The starting design is a 124-residue nanobody set against a viral Holliday junction resolvase, RuvC. All structures and binding effects described here come from computation, with nothing measured.

Target sequence: MKLISVDQSTSHCAVIFWQDDKPVDKKLIRTGSTHSKTKSKNVNYFPIITQQIDFVCDKLCEYVEEFQPEYFVLESPAMGAFGDAKATLLTLFRAINETLVEKTYLTKYQISSYTPTSVKAFARDYLPEEERLVNNKKRKMEKKDMVRACELTEYGFLEGLTLTTGKADYADAYFIGLKFIKDKQ

Starting nanobody: QVQLVESGGGLVQAGGSLRLSCAASGRITSDYTMGWFRQAPGKEREFVAAIRLSNGRTYYADSVKGRFTISRDNAKNTVYLQMNSLKPEDTAVYYCAASTKGFPRKSTSPVEYWGQGTQVTVSS

Modelled complex:
Amino acid sequence: MKLISVDQSTSHCAVIFWQDDKPVDKKLIRTGSTHSKTKSKNVNYFPIITQQIDFVCDKLCEYVEEFQPEYFVLESPAMGAFGDAKATLLTLFRAINETLVEKTYLTKYQISSYTPTSVKAFARDYLPEEERLVNNKKRKMEKKDMVRACELTEYGFLEGLTLTTGKADYADAYFIGLKFIKDKQ
Amino acid sequence: QVQLVESGGGLVQAGGSLRLSCAASGRITSDYTMGWFRQAPGKEREFVAAIRLSNGRTYYADSVKGRFTISRDNAKNTVYLQMNSLKPEDTAVYYCAASTKGFPRKSTSPVEYWGQGTQVTVSS
């Protein structure tokens, strides 16, 4: 089974390609504002946020057509969360779902999503048992914990990455995909 | 449950044309993708073409693009494959397929229903 899993954002969209329950490739889609004071060669700059969203959607469609996945899984926004940053995430989530169905062979029956809370709860079980609790309460999973869980589960997958180069984004996308794989079993 | 019945296969000379038909019966909704796969002797079944019933969007394998056209009859649950400029390498059993899922080019896993197949033979 071929799967694409995504931890989407406009600035750091982590994409993992899965073949037969194993990650076989990963890519990071980077966008930013043309108004940014500093620029990077690996970032695609646009004057407005809707162009950043369109670029991410177009790249994801390109990956679908190149890799030919049976399933696509991404992160859904938390229910009841609001604000300007949350509005951008809701717009991106909607745009990805609609664009994949409109522009690729995928149907709505091949696109799934998980909340950040459910993915973090799932990933906690991949920490050593003694680390799953803090003061007799379930560990609140943060970026470092997601990275550690990923490193213990998929040795070498995050090697050479830093937190600033997408290490945590790839760890999140990894558990989004692994959760989908385990739920299909 | 869905039954698929293909027709229109046969023997044709290279450069010629054939039109395949697939009549669907049972619970086919607009959520379905219908299409064609083919299997040559000693090879795996491969994607040929598909049409999404909800919006009529079509998809083709690179090897048939520009030569084959998939279409549907809106009044009947029937899809057609018009095969033009046929080549000997198009020789295969052609299978109608239906699913609520779209069809990747290298997997039959999404297919929920198969037809019996119809032989297409292209002579040189």

Residues are numbered sequentially along each chain, without an antibody scheme. The nanobody's CDR2 sits where a target helix runs into a loop: R52, R57 and Y59 hydrogen-bond to the backbone between target V101 and L106. In CDR1, D31 meets target Y109. CDR3, from T100 to P110, spreads across target E65, Q68, E70, Y71, Y105, T107, Y109 and Q110. Each step changes the nanobody and is compared with the current lead, initially this design.

## Step 1: F103L and P104R

With F103L and P104R together in CDR3, the modelled interface deteriorates sharply. In the lead, F103 only grazes target Y105, while P104 rests against target Q68 and Y105. The variant has no reliable pose. Losing the rigid proline may unsettle the loop, but the two effects cannot be separated.

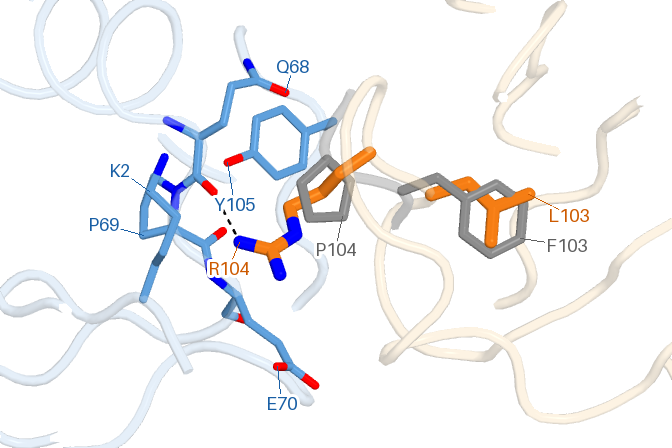
P104R and F103L near target Q68, E70 and Y105, with old side chains in gray, new ones in orange and target residues in blue. Each close-up shows one of several predicted models, with close polar atoms joined by dashes; the text goes by what most predictions agree on, which may be fewer bonds.

## Step 2: R52K

R52K in CDR2 improves the modelled interface. Arginine hydrogen-bonds to the backbone of target V101, T104, Y105 and L106. Lysine keeps these bonds except the one to Y105, which it now packs against. Its compact charged tip probably suits the backbone carbonyls at the end of the helix. This variant becomes the current lead.

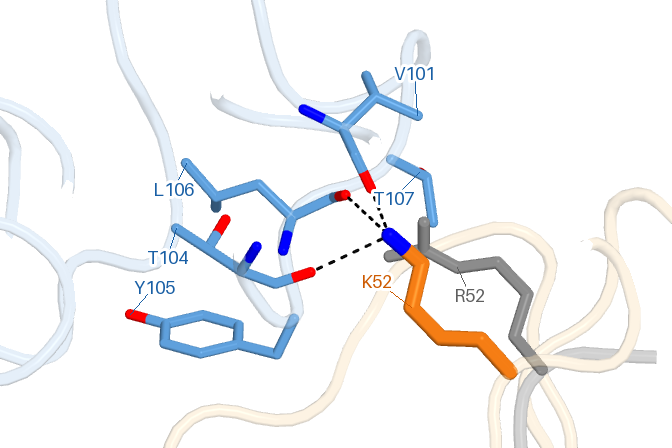
R52K with target V101, T104, Y105 and L106.

## Step 3: P110I

The CDR3 change P110I makes the modelled interface deteriorate. Proline lies against target E70, and isoleucine reaches target Y71 as well. The nanobody's P104 and S107 gain contact with E70, while its K101 loses a hydrogen bond to Y71. Added contact is not enough, perhaps because proline helps shape the loop. P110 stays.

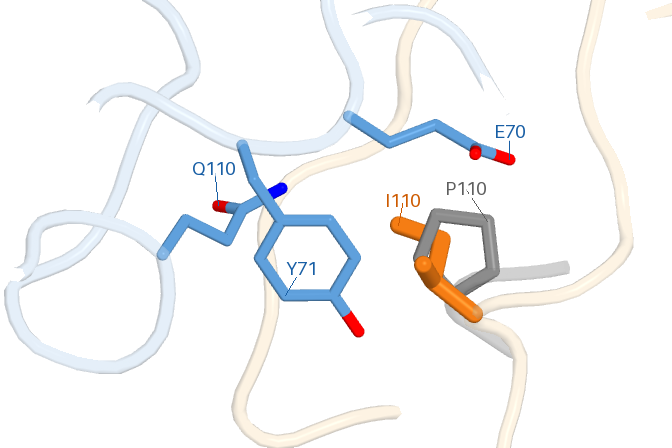
P110I beside target E70 and Y71.

## Step 4: G102R and S109Y

When G102R and S109Y enter CDR3, the modelled interface deteriorates severely. The lead's G102 hydrogen-bonds through its backbone to target Q110, and S109 bonds to target E70. The variant cannot be placed with confidence. Two small residues have become bulky, and either could crowd the site.

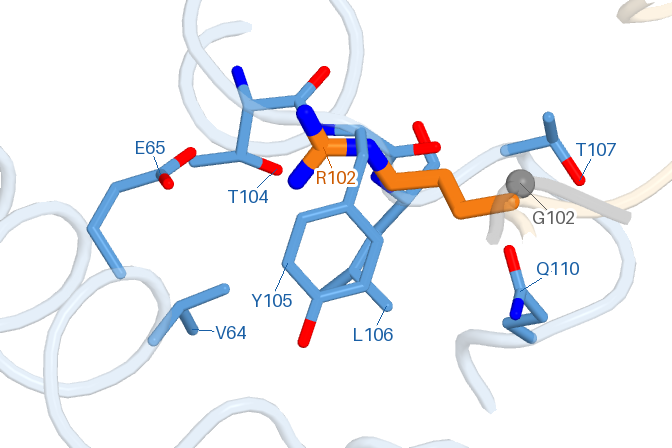
G102R, laid onto the earlier design's pose, near target Y105, T107 and Q110.

## Step 5: R105Y and S109N

Pairing R105Y with S109N in CDR3 brings a large deterioration in the modelled interface. In the current lead, R105 forms a salt bridge with target E65 and bonds to its backbone. It also lies against target Q68, hydrogen-bonding to it through its own backbone. S109 bonds to target E70. No dependable pose emerges, and neither change can be singled out.

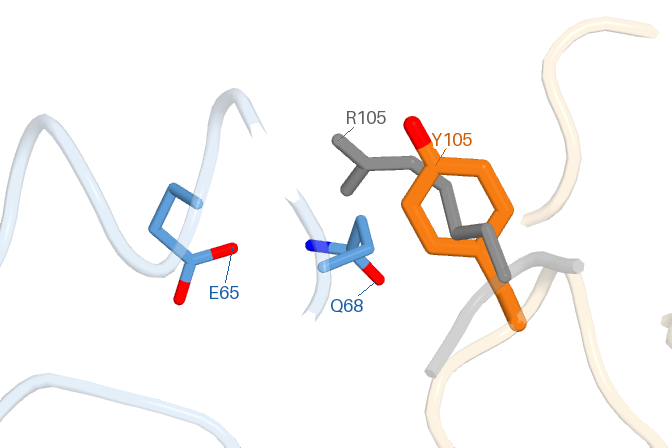
R105Y with target E65 and Q68.

## Step 6: G102S

G102S is tried alone, and the modelled interface deteriorates steeply. Serine could in principle make glycine's backbone bond to target Q110, yet the variant finds no convincing pose. This part of CDR3 may have no room for a side chain, or may need backbone angles that only glycine adopts easily.

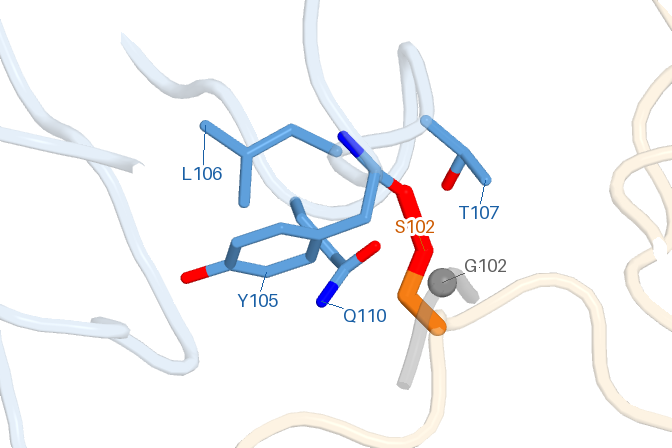
G102S among target Y105, L106, T107 and Q110.

## Step 7: R105N

With R105N, the modelled interface deteriorates greatly. Arginine reaches target E65 and lies along Q68, whereas the asparagine variant has no trustworthy placement. That leaves no new contacts to show whether the cause is something arginine supplies or something asparagine disturbs.

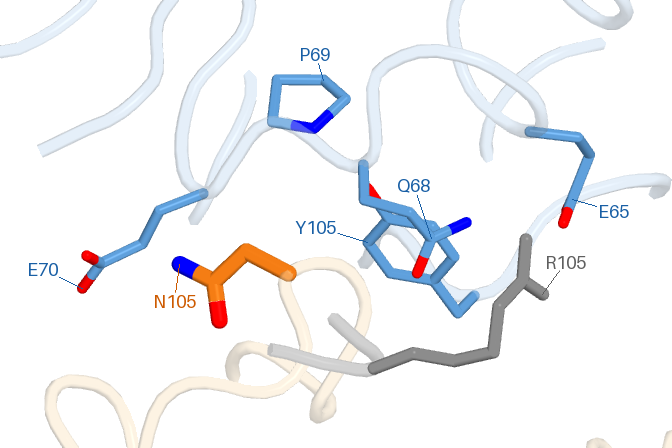
R105N, laid onto the earlier design's pose, near target E65 and Q68.

## Step 8: Y59F and K101L

Y59F in CDR2 and K101L in CDR3 together improve the modelled interface. Phenylalanine gives up tyrosine's hydrogen bond to the backbone of target T104 but still rests on T104 and Y105. Leucine drops lysine's hydrogen bond and packing with target Y71, keeps contact with Q110 and settles against target Y109. Nonpolar packing seems to repay the lost bonds, though neither change can be credited alone. Both join the current lead.

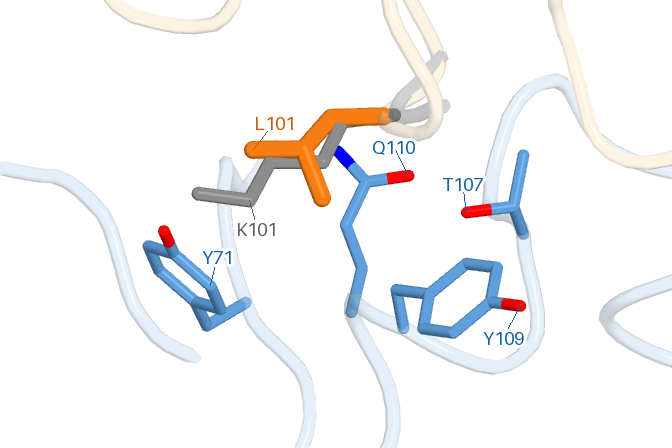
K101L with target Y71, Y109 and Q110.

## Step 9: K52S

After K52S, the modelled interface deteriorates markedly. Lysine bonds to the backbone of target V101, T104 and L106 and packs against Y105, but serine makes no lasting contact. A new bond from the nanobody's R57 to the backbone of target E102 does not compensate. Position 52 appears to need length and positive charge, and K52 stays.

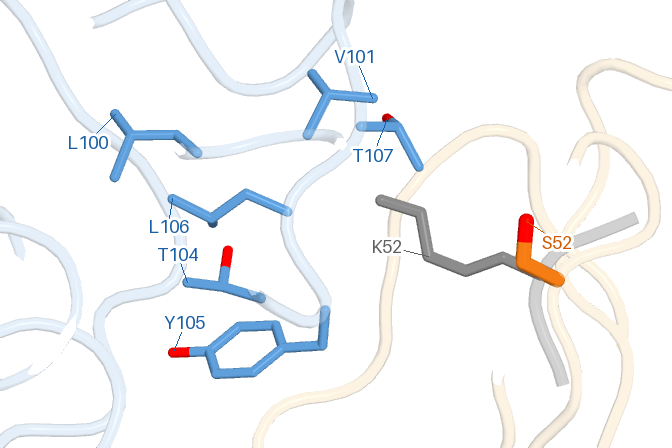
K52S facing target V101, T104, Y105 and L106.

## Step 10: N55E

The modelled interface deteriorates with N55E in CDR2. Asparagine brushes target V101 and E102, and glutamate brushes only V101. Such faint contacts explain little, although repulsion from the acidic E102 is plausible. The lead keeps N55.

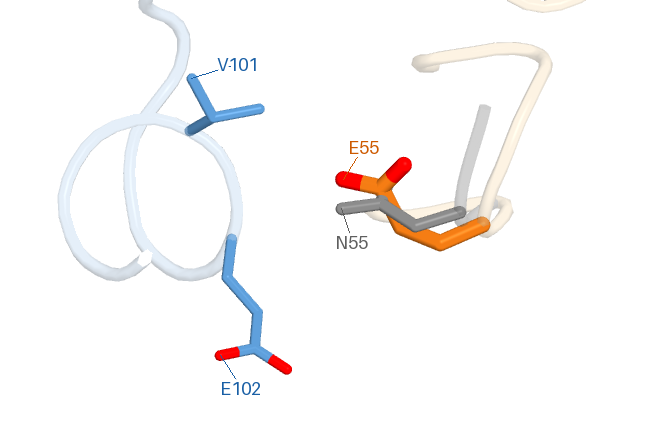
N55E near target V101 and E102.

## Step 11: P110R

P110R causes the modelled interface to deteriorate heavily. Proline's packing against target E70 gives way to a salt bridge with the same residue. The charges match, but an exposed ion pair often gains little over contact with water. As with isoleucine, losing proline's restraint on CDR3 may be the greater cost.

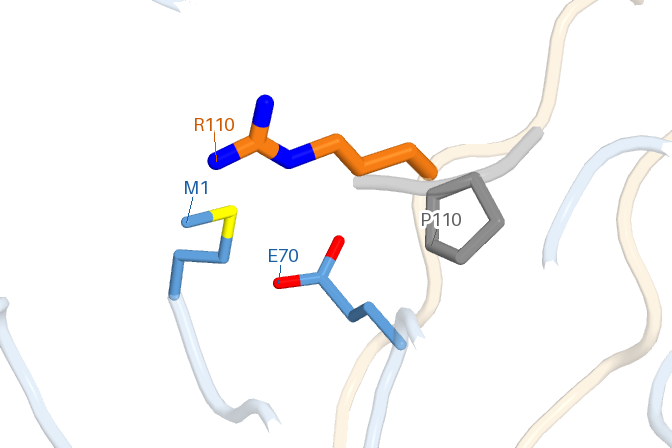
P110R with target M1 and E70.

## Step 12: G102Y

Under G102Y, the modelled interface deteriorates drastically. The lead's glycine makes its backbone bond to target Q110, but the tyrosine variant has no credible pose. A large ring fares poorly where small serine also does, consistent with a tight space or a special backbone shape.

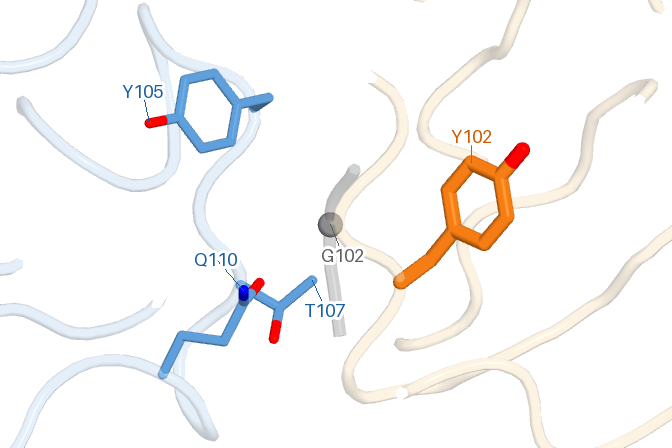
G102Y near target Y105, T107 and Q110.

## Step 13: R105V

R105V leads to a plain deterioration of the modelled interface. Valine preserves the backbone bond to target Q68 and the packing against it, but loses arginine's salt bridge and hydrogen bond to target E65. That loss need not be the cause, since valine's branching close to the backbone could also strain the loop. R105 is retained.

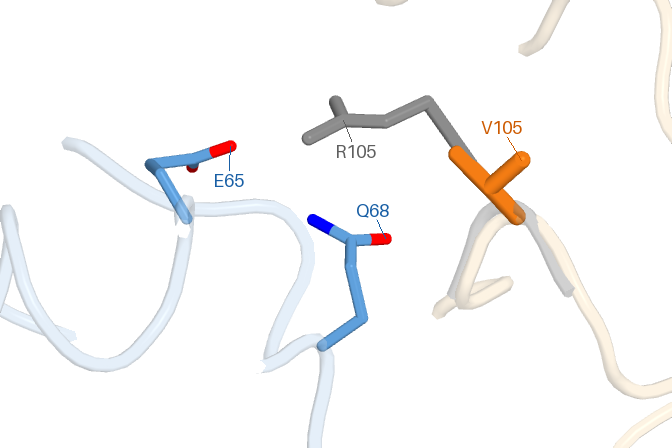
R105V beside target E65 and Q68.

## Step 14: G102P

With G102P, the modelled interface again deteriorates by a wide margin, and no pose is well supported. Proline restricts the backbone and lacks an amide hydrogen, so it is a poor stand-in for a flexible glycine whose backbone bonds to target Q110. G102 remains.

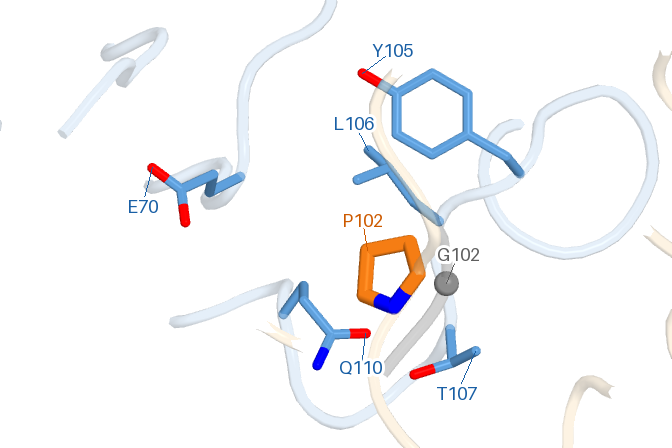
G102P near target Y105, T107 and Q110.

## Step 15: F59M

F59M in CDR2 makes the modelled interface deteriorate. Phenylalanine covers target T104 and Y105, while methionine holds only Y105. Both are hydrophobic, so the flat, rigid ring probably matters for spanning this patch. The lead keeps F59.

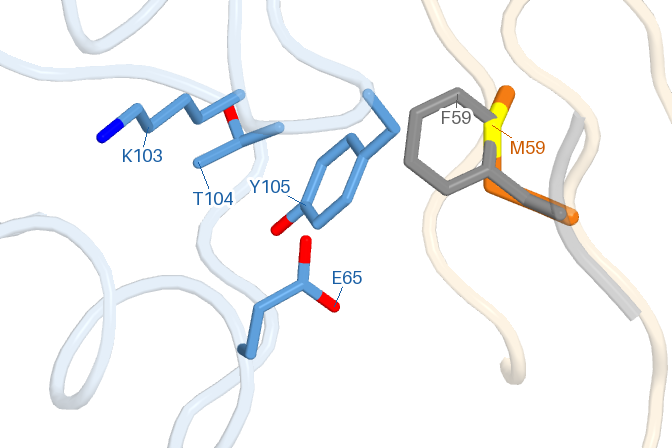
F59M against target T104 and Y105.

## Step 16: D31S and S109L

Combining D31S in CDR1 with S109L in CDR3, the modelled interface deteriorates strongly. Aspartate hydrogen-bonds to target Y109 and packs against it, whereas serine scarcely reaches it. Leucine trades S109's hydrogen bond to target E70 for packing on E70 and Y71, and the nanobody's P110 loses its contact with E70. Both sites shed a polar interaction, and either or both may be responsible.

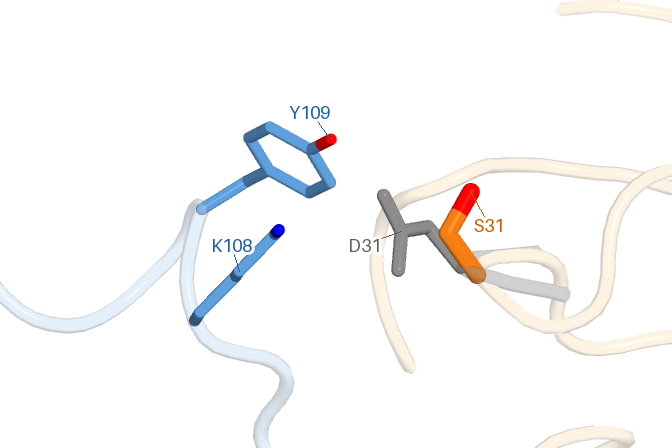
D31S near target K108 and Y109.

## Step 17: K106D

The modelled interface improves with K106D in CDR3. Lysine has no persistent contact with the target, while aspartate forms a salt bridge with target K2. Reversing the charge probably helps by putting an attractive partner near K2 without sacrificing an existing contact. The change is carried into the current lead.

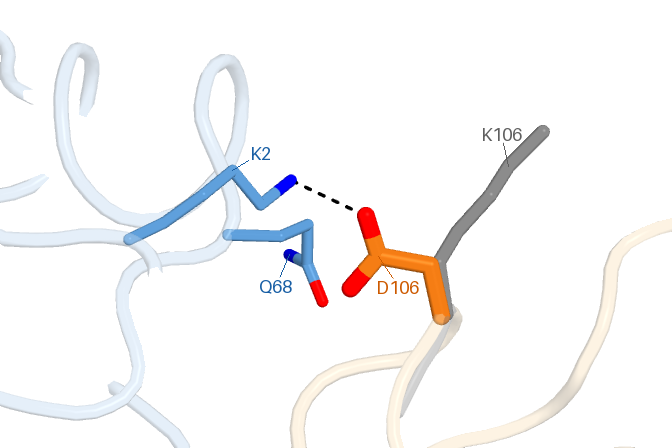
K106D with target K2 and Q68.

## Step 18: R105A

R105A leaves the modelled interface essentially unchanged. Alanine loses the salt bridge to target E65 and the packing against Q68, keeping only the backbone bond to Q68. Arginine's side chain therefore looks dispensable, at least alongside D106. Asparagine and valine may have cost more through their effects on loop shape, though they were tried in earlier leads. With no gain, R105 stays.

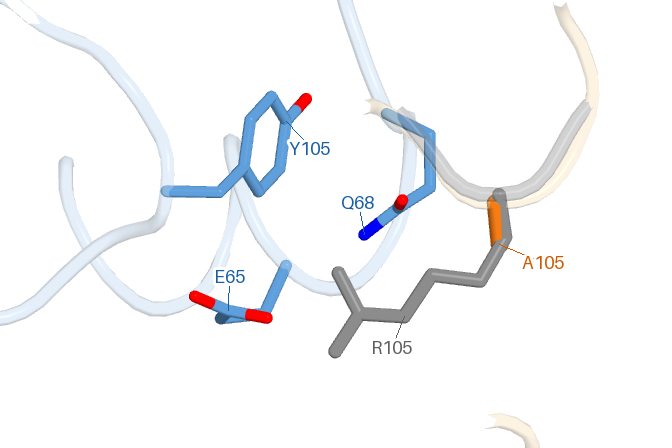
R105A near target E65, Q68 and Y105.

## The resulting design

The best design is the lead from step 17, carrying R52K, Y59F, K101L and K106D. Its modelled interface is greatly improved over the start, and its pose is predicted with confidence.

Final nanobody: QVQLVESGGGLVQAGGSLRLSCAASGRITSDYTMGWFRQAPGKEREFVAAIKLSNGRTFYADSVKGRFTISRDNAKNTVYLQMNSLKPEDTAVYYCAASTLGFPRDSTSPVEYWGQGTQVTVSS

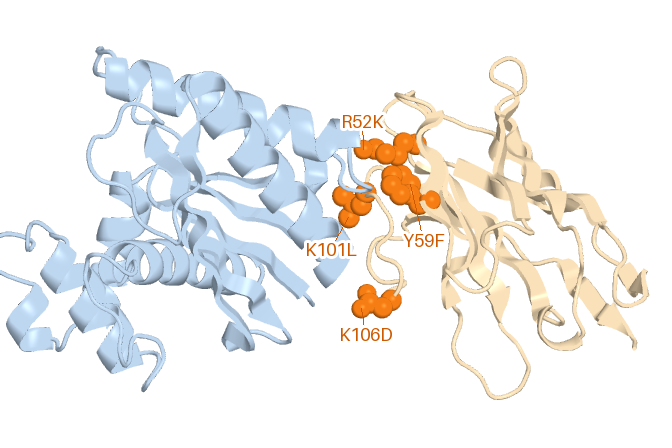
The whole final complex, with the target in pale blue, the nanobody in pale orange and side chains that differ from the start as orange spheres.

## What this target wants from a binder

In CDR2, the predictions favor a long, positive side chain at 52, lysine over arginine, to meet the backbone of target V101, T104 and L106. They also favor an aromatic ring at 59 across target T104 and Y105. R57 holds target K103, though it was never varied.

In CDR3, the predictions favor glycine at 102 by target Q110, proline at 110 against target E70, and aspartate at 106 opposite target K2. Leucine at 101 suits target Y109 and Q110, with the caveat that it arrived together with F59. Position 105 bonds to target Q68 through its backbone and accepts arginine or alanine.

D31, which meets target K108 and Y109 in the final model, is prudent to keep, as are F103, P104 and S109, although each was changed only in a pair. The predictions argue against replacing G102 or P110, and against serine at 52, glutamate at 55, methionine at 59, and asparagine or valine at 105. A new salt bridge or extra packing is not enough by itself, and seems to pay only where CDR3 can keep its shape.